The binder, an antibody Fv, covers a patch of a four helix bundle protein from the Microgenomates group. The patch joins a stretch near the N-terminus, a central loop with its flanking helices, and the end of the C-terminal helix.

Target sequence: MKGKVRKPEDIRERTFKFALRVIKLCKELPKNEINRVLINQVLRSGTSIGANLEEALGAHTKAEFTNSTNIAKKEARETNYWLRIMAESNSLKMKRRMENLLDEAEEILKILTSSVKKLKNT

Starting design: VH: QVQLQESGPGLVKPSETLSLTCTVSGFSLDDDYWHWVRQAPGKGLEWLGVIIDIYLIVYNTPFTSRLTISVDTSKNQFSLKLSSVTAADTAVYYCARDDEEDSYHWGQGTLVTVSS VL: EIVLTQSPDFQSVTPKEKVTITCRASQSIENLLHWYQQKPDQSPKLLIKHASTLLSGIPSRFSGSGSGTDFTLTINSLEAEDAATYYCQQDLTFYLTFGQGTKLEIK

Backbone model:
């Protein structure tokens, strides 16, 4: 990925990198029964954000593009929820480590919320 | 009065990067959809890409490796860069606004010639 | 990919005659079809949107019809100023698709 920068602020690239950061976090969490459940939830939702934006590239209509982008927004909202639960359910050290990831998750949600609003107004 | 104005060099050498800017008057780039379209001499119209949002730009498939579209909201401008150009990239380049009522408004166009 | 095929490619027409141009889509695009006029050295000018809605300032001699895959642009009494190339464009997708164009000339 590093040698293929086309546009520095493209949300599809940003959500791909976010998914990799979620995976890294999940590999480093303590492996207990509670974290196993949270990891399962956040891996699914956190990787689905970018996957649905990739689906939007294949859309046959503006309505399908809007729908795939809206699903990405919904997955971003869910990921924010699971990450907040995870942060409150682990050590203070882990919570502080998660601060930048939580900030990025919220910014992704804001961007996708704005894009979906514009798409639906058309 | 609403205006879209394309600007940039009219002559570009093969293998170099074609760079154009569309300056928008009377509308915010935060609204509507903004397109680049080109027309080779004597040929039809070819769509290049669209700005749906500053963070969400969709490109025509053949151009995804060579084309970058970007936005400067402070200047109310959007831009096109096409790398590794050949004579096949000689065309009139248009910017266009796709408004909320599906009415399309076009710039005057600018001819770019790719020649040694 | 949606392909638009126009017919005819060119037509030489006597003033005041009725002109009909067709556009056929490779799949249904509902009524999301637009018609443009382009004169030499000018940008395309939108005439009709959504198959049949005439834009403000466009002469009433222009009309559009059709839905699904088959669309028609009609000029009921051609005037000399109507000599131009006409394009159809679909708007079902964000990737815009244009017909190949129909050139009208005055005899």
């Amino acid at each position: 990925m590093k040698g293929k920068v086309r546009k520095p602020e493209d949300i599809r690239e940003r959500t791909f990198k976010f998914a990799l950061r979620v995976i890294k976090l999940c590999k480093e969490l303590p492996k207990n029964e509670i974290n196993r459940v949270l990891i399962n939830q956040v891996l699914r939702s956190g990787t689905s954000i970018g996957a649905n934006l990739e689906e939007a590239l294949g859309a046959h209509t503006k309505a399908e593009f809007t729908n795939s982008t809206n699903i990405a927004k919904k997955e971003a909202r869910e990921t924010n929820y699971w990450l907040r639960i995870m942060a409150e359910s682990n050590s203070l050290k882990m919570k502080r480590r998660m601060e930048n990831l939580l900030d990025e998750a919220e910014e992704i949600l804001k961007i996708l919320t704005s894009s979906v609003k514009k798409l639906k107004n058309t | 009065q609403v205006q879209l104005q394309e600007s940039g060099p009219g002559l570009v050498k093969p293998s170099e990067t074609l760079s154009l800017t569309c300056t928008v008057s009377g509308f915010s780039l935060d609204d509507d959809y903004w397109h680049w379209v080109r027309q080779a001499p004597g040929k039809g119209l070819e769509w290049l890409g669209v700005i749906i949002d500053i963070y969400l730009i969709v490109y025509n498939t053949p151009f995804t490796s060579r084309l970058t579209i970007s936005v400067d909201t402070s200047k109310n401008q959007f831009s096109l860069k096409l790398s590794s150009v050949t004579a096949a990239d000689t065309a009139v380049y248009y910017c266009a606004r796709d408004d909320e009522e599906d009415s399309y408004h076009w710039g005057q166009g600018t001819l770019v010639t790719v020649s040694s | 990919e949606i392909v638009l095929t126009q017919s005819p490619d060119f037509q030489s027409v006597t003033p005041k005659e009725k002109v009909t141009i067709t556009c056929r889509a490779s799949q249904s695009i509902e009524n999301l079809l637009h018609w443009y006029q382009q004169k030499p050295d000018q940008s395309p000018k939108l005439l009709i949107k959504h198959a049949s809605t005439l834009l403000s300032g466009i002469p009433s001699r222009f009309s559009g019809s059709g839905s699904g895959t088959d669309f028609t642009l009609t000029i009921n009494s051609l005037e000399a100023e109507d000599a131009a190339t006409y394009y159809c464009q679909q708007d079902l997708t964000f990737y815009l698709t244009f017909g190949q164009g129909t050139k009208l000339e005055i005899k």

Hydrophobic target residues F65, I111 and L119 share this surface with the positively charged R12, K62 and K118. Numbering runs sequentially along each chain, and antibody residues are marked heavy or light.

All structures here are predicted, and the binding outcomes are computed from them, not measured. Each mutant is built on and compared with the template, the best design so far.

## Mutant 1: heavy L56I

Problem: Heavy L56, in CDR-H2, rests against target F65. Quick sanity check on heavy L56I: predicted gain, loss, or wash?

Solution: Loss. The antibody no longer settles into a reliable pose. Isoleucine is also hydrophobic but branches closer to the backbone, so shape probably matters here.

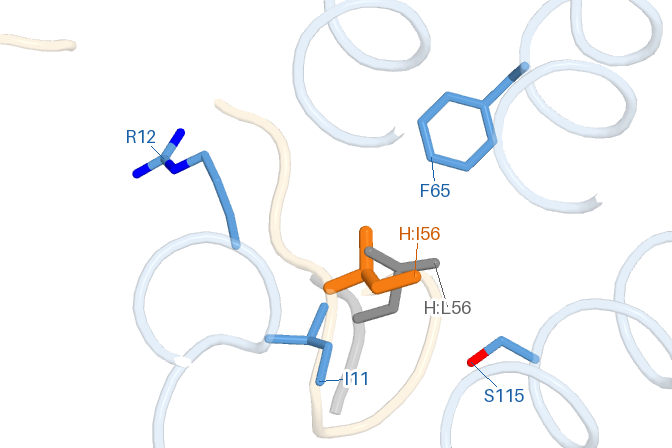
Heavy L56I, with the old side chain gray, the new one orange, and target I11, R12, F65 and S115 blue. Here and below, any dashes link polar atoms that lie close in one sampled model; only those that persist from model to model count as bonds in the text.

## Mutant 2: heavy Y104W + light T93S

Problem: Heavy Y104 (CDR-H3) grazes target K62, and light T93 (CDR-L3) grazes target H60, T61 and K62. Is heavy Y104W + light T93S predicted to be the better binder?

Solution: Yes, far better, and it becomes the template. Light S93 sits against target T61, and light D91 now packs against target K62, while heavy W104 makes no stable contact. The smaller serine may let the loop seat closer, but neither swap can be credited alone.

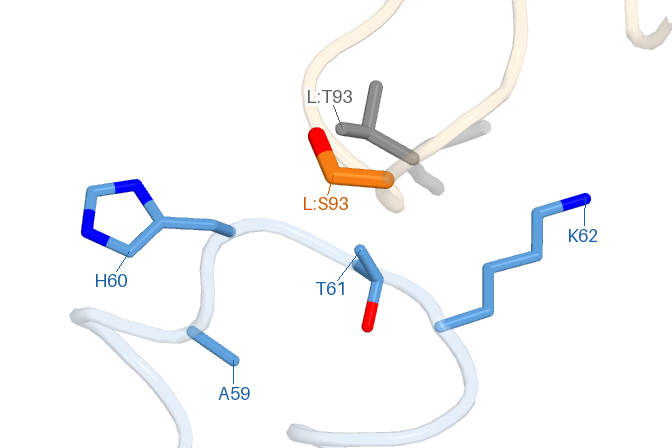
Light T93S beside target A59, H60, T61 and K62.

## Mutant 3: heavy I54L + heavy E100S

Problem: Heavy I54 (CDR-H2) leans on target P8; heavy E100 (CDR-H3) has no consistent partner. Briefly: heavy I54L + heavy E100S and predicted binding?

Solution: Little effect, so the template stays. Heavy L54 loses target P8, heavy S100 brushes target T122, and heavy D53 adds contacts with target S114, S115 and K118. Gains and losses may cancel.

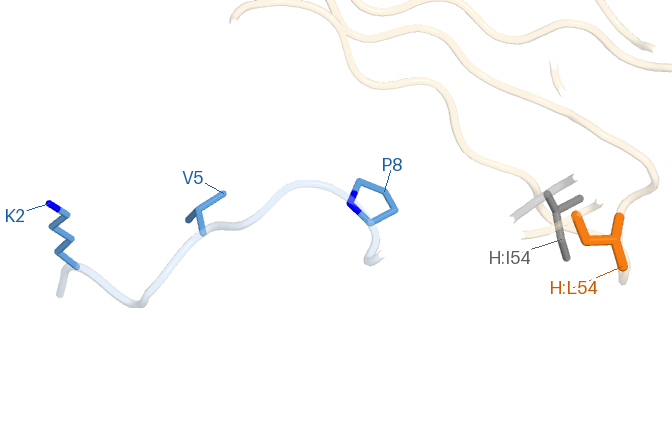
Heavy I54L near target K2, V5 and P8.

## Mutant 4: light F94E

Problem: Light F94 (CDR-L3) nestles among target K62, F65 and L119. Suppose someone swaps in light F94E. Is that a predicted upgrade?

Solution: No, a large downgrade, with no dependable pose. Despite the nearby lysine, glutamate probably fits poorly because it puts a charge where a ring covers hydrophobic side chains.

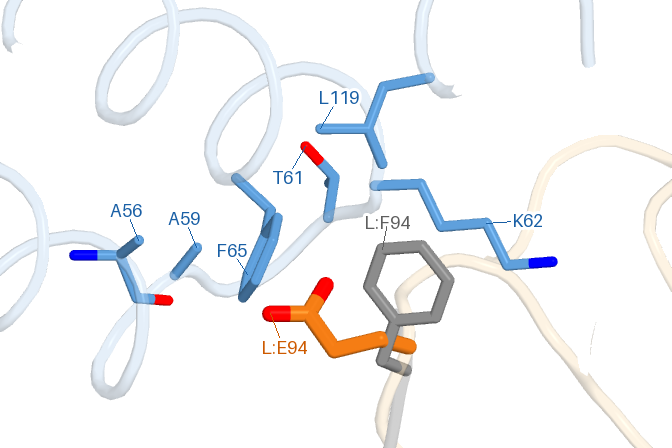
Light F94E laid onto the template's pose, among target K62, F65 and L119.

## Mutant 5: light Y95H

Problem: Light Y95 (CDR-L3) hydrogen-bonds to the backbone of target L57. Is light Y95H harmful or helpful to the modelled complex?

Solution: Harmful. Histidine only skims target L57, and the hydrogen bond disappears. The shorter side chain probably cannot match the reach of tyrosine's hydroxyl.

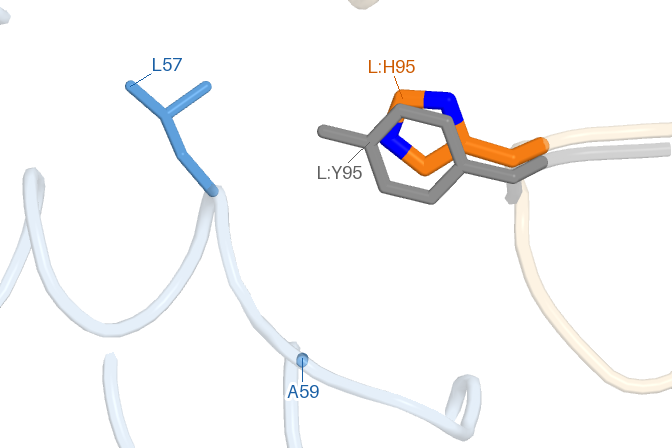
Light Y95H beside target L57 and A59.

## Mutant 6: heavy D31I + light L92N

Problem: Heavy D31 (CDR-H1) brushes target K118. Light L92 (CDR-L3) lies against target T61 and shares a backbone hydrogen bond with target K62. Is heavy D31I + light L92N expected to lose grip?

Solution: Yes, its predicted grip loosens sharply, and its placement becomes uncertain. Removing a negative charge near lysine or a hydrophobic contact with threonine could each be costly; this pair does not separate them.

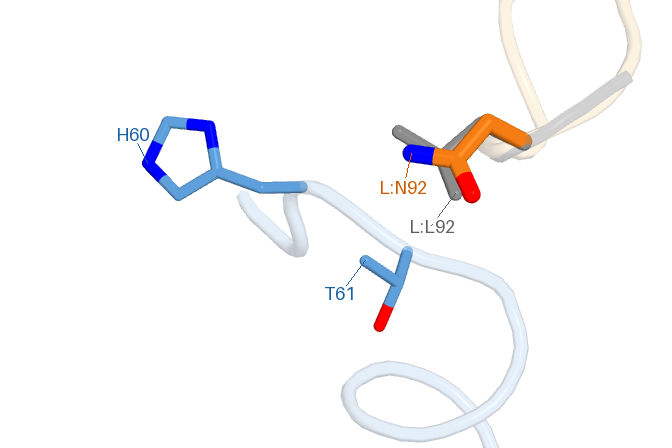
Light L92N overlaid on the template's pose, with target H60 and T61.

## Mutant 7: light L92E

Problem: Light L92 meets target T61 through packing and target K62 through its backbone. Quick check on light L92E: predicted gain, loss, or wash?

Solution: A large loss, and no trustworthy pose emerges. Both polar replacements appear in much poorer mutants, suggesting that leucine's nonpolar packing helps position the backbone bond.

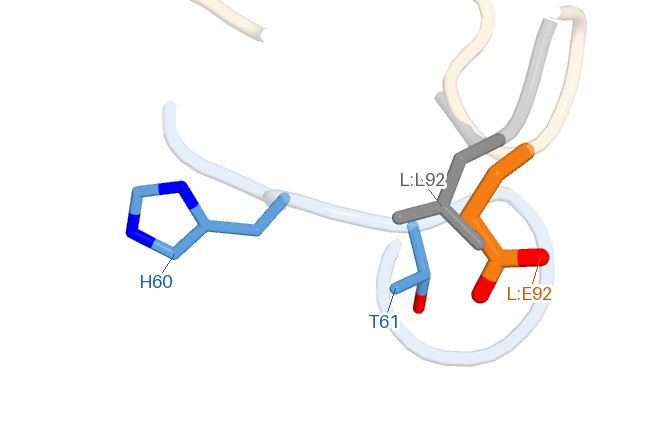
Light L92E next to target H60 and T61.

## Mutant 8: heavy V58A

Problem: Heavy V58 (CDR-H2) presses on target F65. Is heavy V58A predicted to be the better binder?

Solution: No, predicted worse. Alanine merely grazes target L57. Heavy L56 gains packing there, but heavy I52 loses target L119 and heavy I57 loses its backbone hydrogen bond to target R12. Valine's bulk seems to brace the loop.

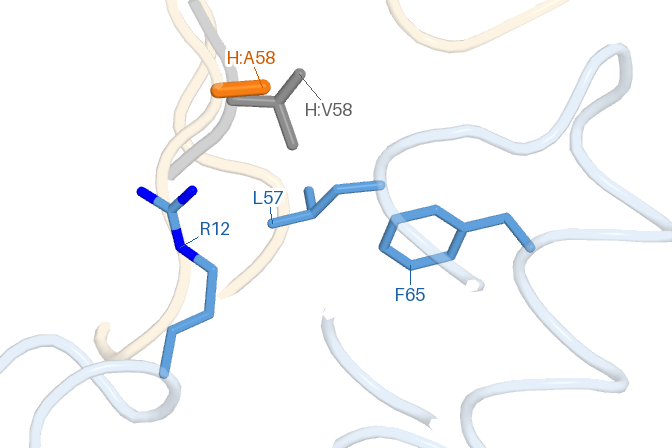
Heavy V58A with target R12, L57 and F65.

## Mutant 9: heavy D31W

Problem: Heavy D31 makes only glancing contact with target K118. Briefly: heavy D31W and predicted binding?

Solution: Impairs it greatly, leaving no convincing pose. The slight original contact does not explain so large a drop. As with isoleucine, a hydrophobic side chain may be unwelcome beside the target's lysine.

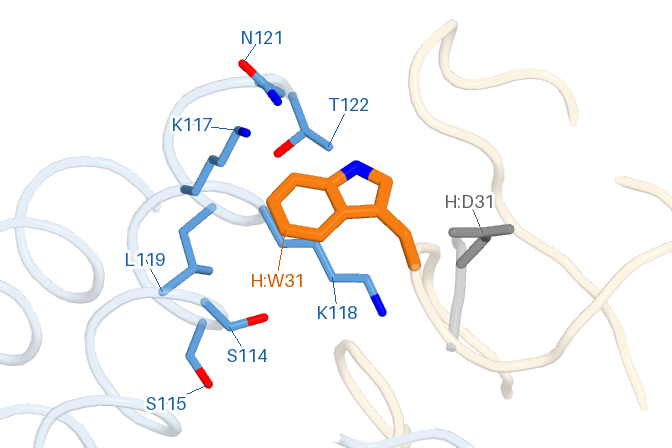
Heavy D31W placed on the template's pose, near target S115, K117, K118 and T122.

## Mutant 10: light S93W

Problem: Light S93 tucks against target T61. Suppose someone swaps in light S93W. Is that an upgrade for predicted binding?

Solution: No, a steep downgrade. The antibody cannot be placed with confidence. A site that accepts serine or threonine probably lacks room for an indole ring.

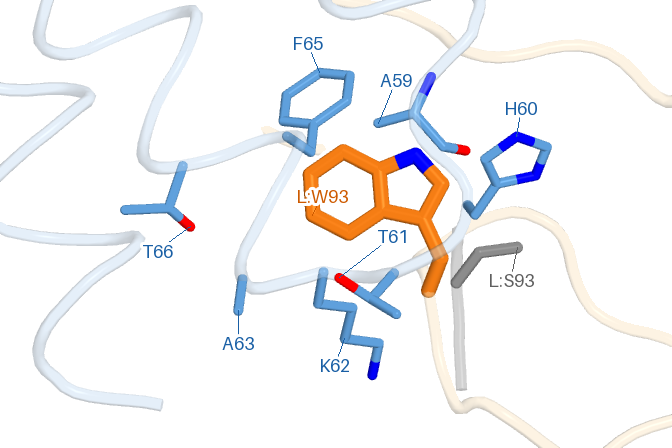
Light S93W superimposed on the template's pose, beside target H60, T61 and K62.

## Mutant 11: heavy E100S

Problem: Heavy E100 has no lasting contact with the target. Is heavy E100S alone harmful or helpful to the modelled complex?

Solution: Helpful, and this mutant becomes the template. Serine also lacks a steady partner, but heavy D53 gains a hydrogen bond to the backbone of target S115, so the benefit looks indirect. By comparison, heavy I54L probably offsets this gain in mutant 3.

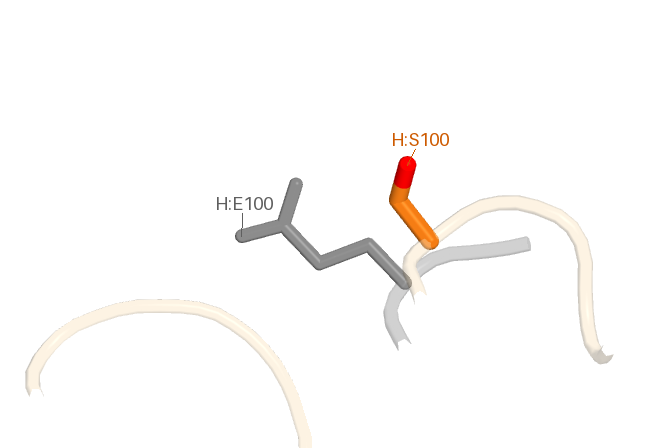
Heavy E100S, with no target residue close enough to draw.

## Mutant 12: heavy Y55N

Problem: Heavy Y55 (CDR-H2) touches target I111 and pairs backbone to backbone with target I11. Is heavy Y55N expected to lose grip?

Solution: No, its predicted grip stays about the same, and the template stands. Asparagine keeps both contacts and hydrogen-bonds to the backbone of target E9, while heavy L56 loses its packing against target I11. The backbone pairing may matter more than the ring.

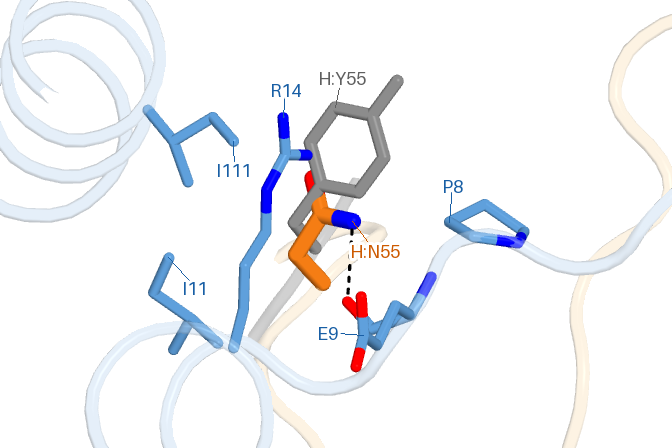
Heavy Y55N among target P8, E9, I11 and I111.

## Mutant 13: heavy D30F + light Y95K

Problem: The backbone of heavy D30 (CDR-H1) hydrogen-bonds to target K118, and light Y95 bonds to the backbone of target L57. Quick sanity check on heavy D30F + light Y95K: predicted gain, loss, or wash?

Solution: Wash, so neither swap is kept. Heavy F30 retains the bond and reaches target K2. Heavy Y55 and V71 gain packing against target V5 and P8, and heavy D72 forms a salt bridge with target R6. Losses plausibly balance this: light K95 only grazes target L57, light S93 leaves target T61, and heavy D53 releases the backbone of target S115.

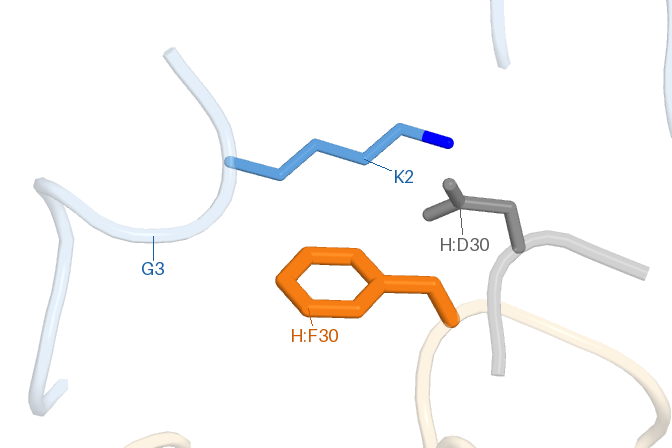
Heavy D30F near target K2 and G3.

## Mutant 14: heavy L56W

Problem: In the current template, heavy L56 contacts target I11 and F65. Is heavy L56W predicted to be the better binder?

Solution: No, far worse. Tryptophan keeps those partners and adds target L53, A56 and T69. However, heavy I57 loses its hydrogen bond to target R12, heavy D53 its bond to the target S115 backbone, and light D91 its packing against target K62. The ring may wedge the surfaces apart; together with the isoleucine result, this suggests a site shaped for leucine.

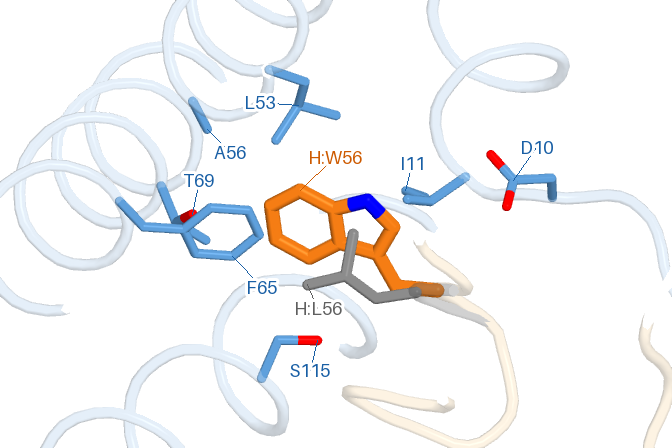
Heavy L56W amid target I11, L53, A56, F65 and T69.

## Mutant 15: heavy D32Y

Problem: Heavy D32 (CDR-H1) hydrogen-bonds through its backbone to target K118. Briefly: heavy D32Y and predicted binding?

Solution: Improves it greatly, and the swap is kept. The backbone bond persists, and heavy S100 now rests on target T122. Heavy D53 loses its packing with target S115 and its bond to that backbone, and heavy L56 loses target I11. These contacts do not explain the gain; tyrosine may reshape the neighbouring loops.

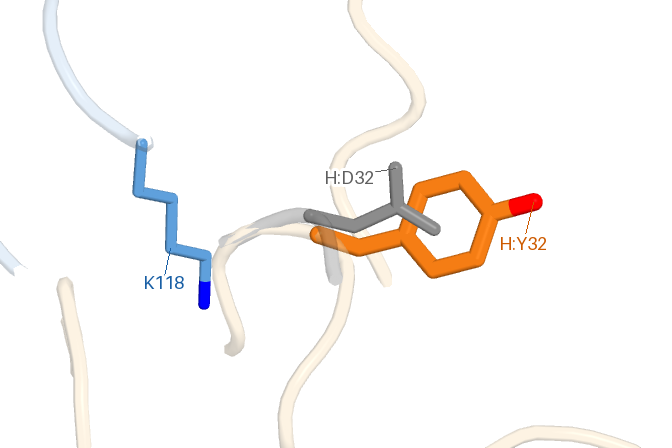
Heavy D32Y beside target K118.

## What this target wants

The best design carries heavy D32Y + heavy E100S + heavy Y104W + light T93S and is predicted to bind far better than the start.

Final design: VH: QVQLQESGPGLVKPSETLSLTCTVSGFSLDDYYWHWVRQAPGKGLEWLGVIIDIYLIVYNTPFTSRLTISVDTSKNQFSLKLSSVTAADTAVYYCARDDSEDSWHWGQGTLVTVSS VL: EIVLTQSPDFQSVTPKEKVTITCRASQSIENLLHWYQQKPDQSPKLLIKHASTLLSGIPSRFSGSGSGTDFTLTINSLEAEDAATYYCQQDLSFYLTFGQGTKLEIK

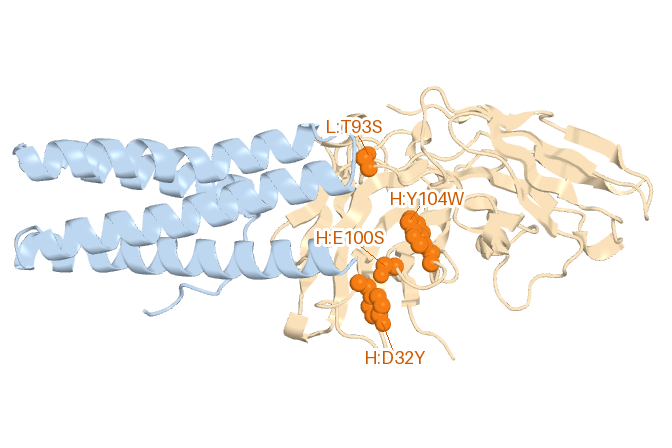
The whole final complex, with the target pale blue, the binder pale orange, and side chains that differ from the start as orange spheres.

The predictions favor well-fitted hydrophobic cover around target F65 and L119: phenylalanine at light 94, leucine at heavy 56 and valine at heavy 58, alongside heavy I52. Around the central loop, they favor leucine at light 92, a small side chain at light 93 and tyrosine at light 95, with light D91 salt-bridged to target K62.

Backbone hydrogen bonds tie CDR-H2 to target I11 and R12, and CDR-H1 to target K118. In the heavy loops, the predictions favor aspartate at 31, tyrosine at 32, serine at 100 and probably isoleucine at 54, while 55 accepts tyrosine or asparagine. Heavy W104 is retained, though its own contribution is unknown.

The predictions disfavor negative charge at light 92 or 94, shortening heavy 58 or light 95, and tryptophan at heavy 31, heavy 56 or light 93. Touching more target residues is no advantage in itself when established contacts give way.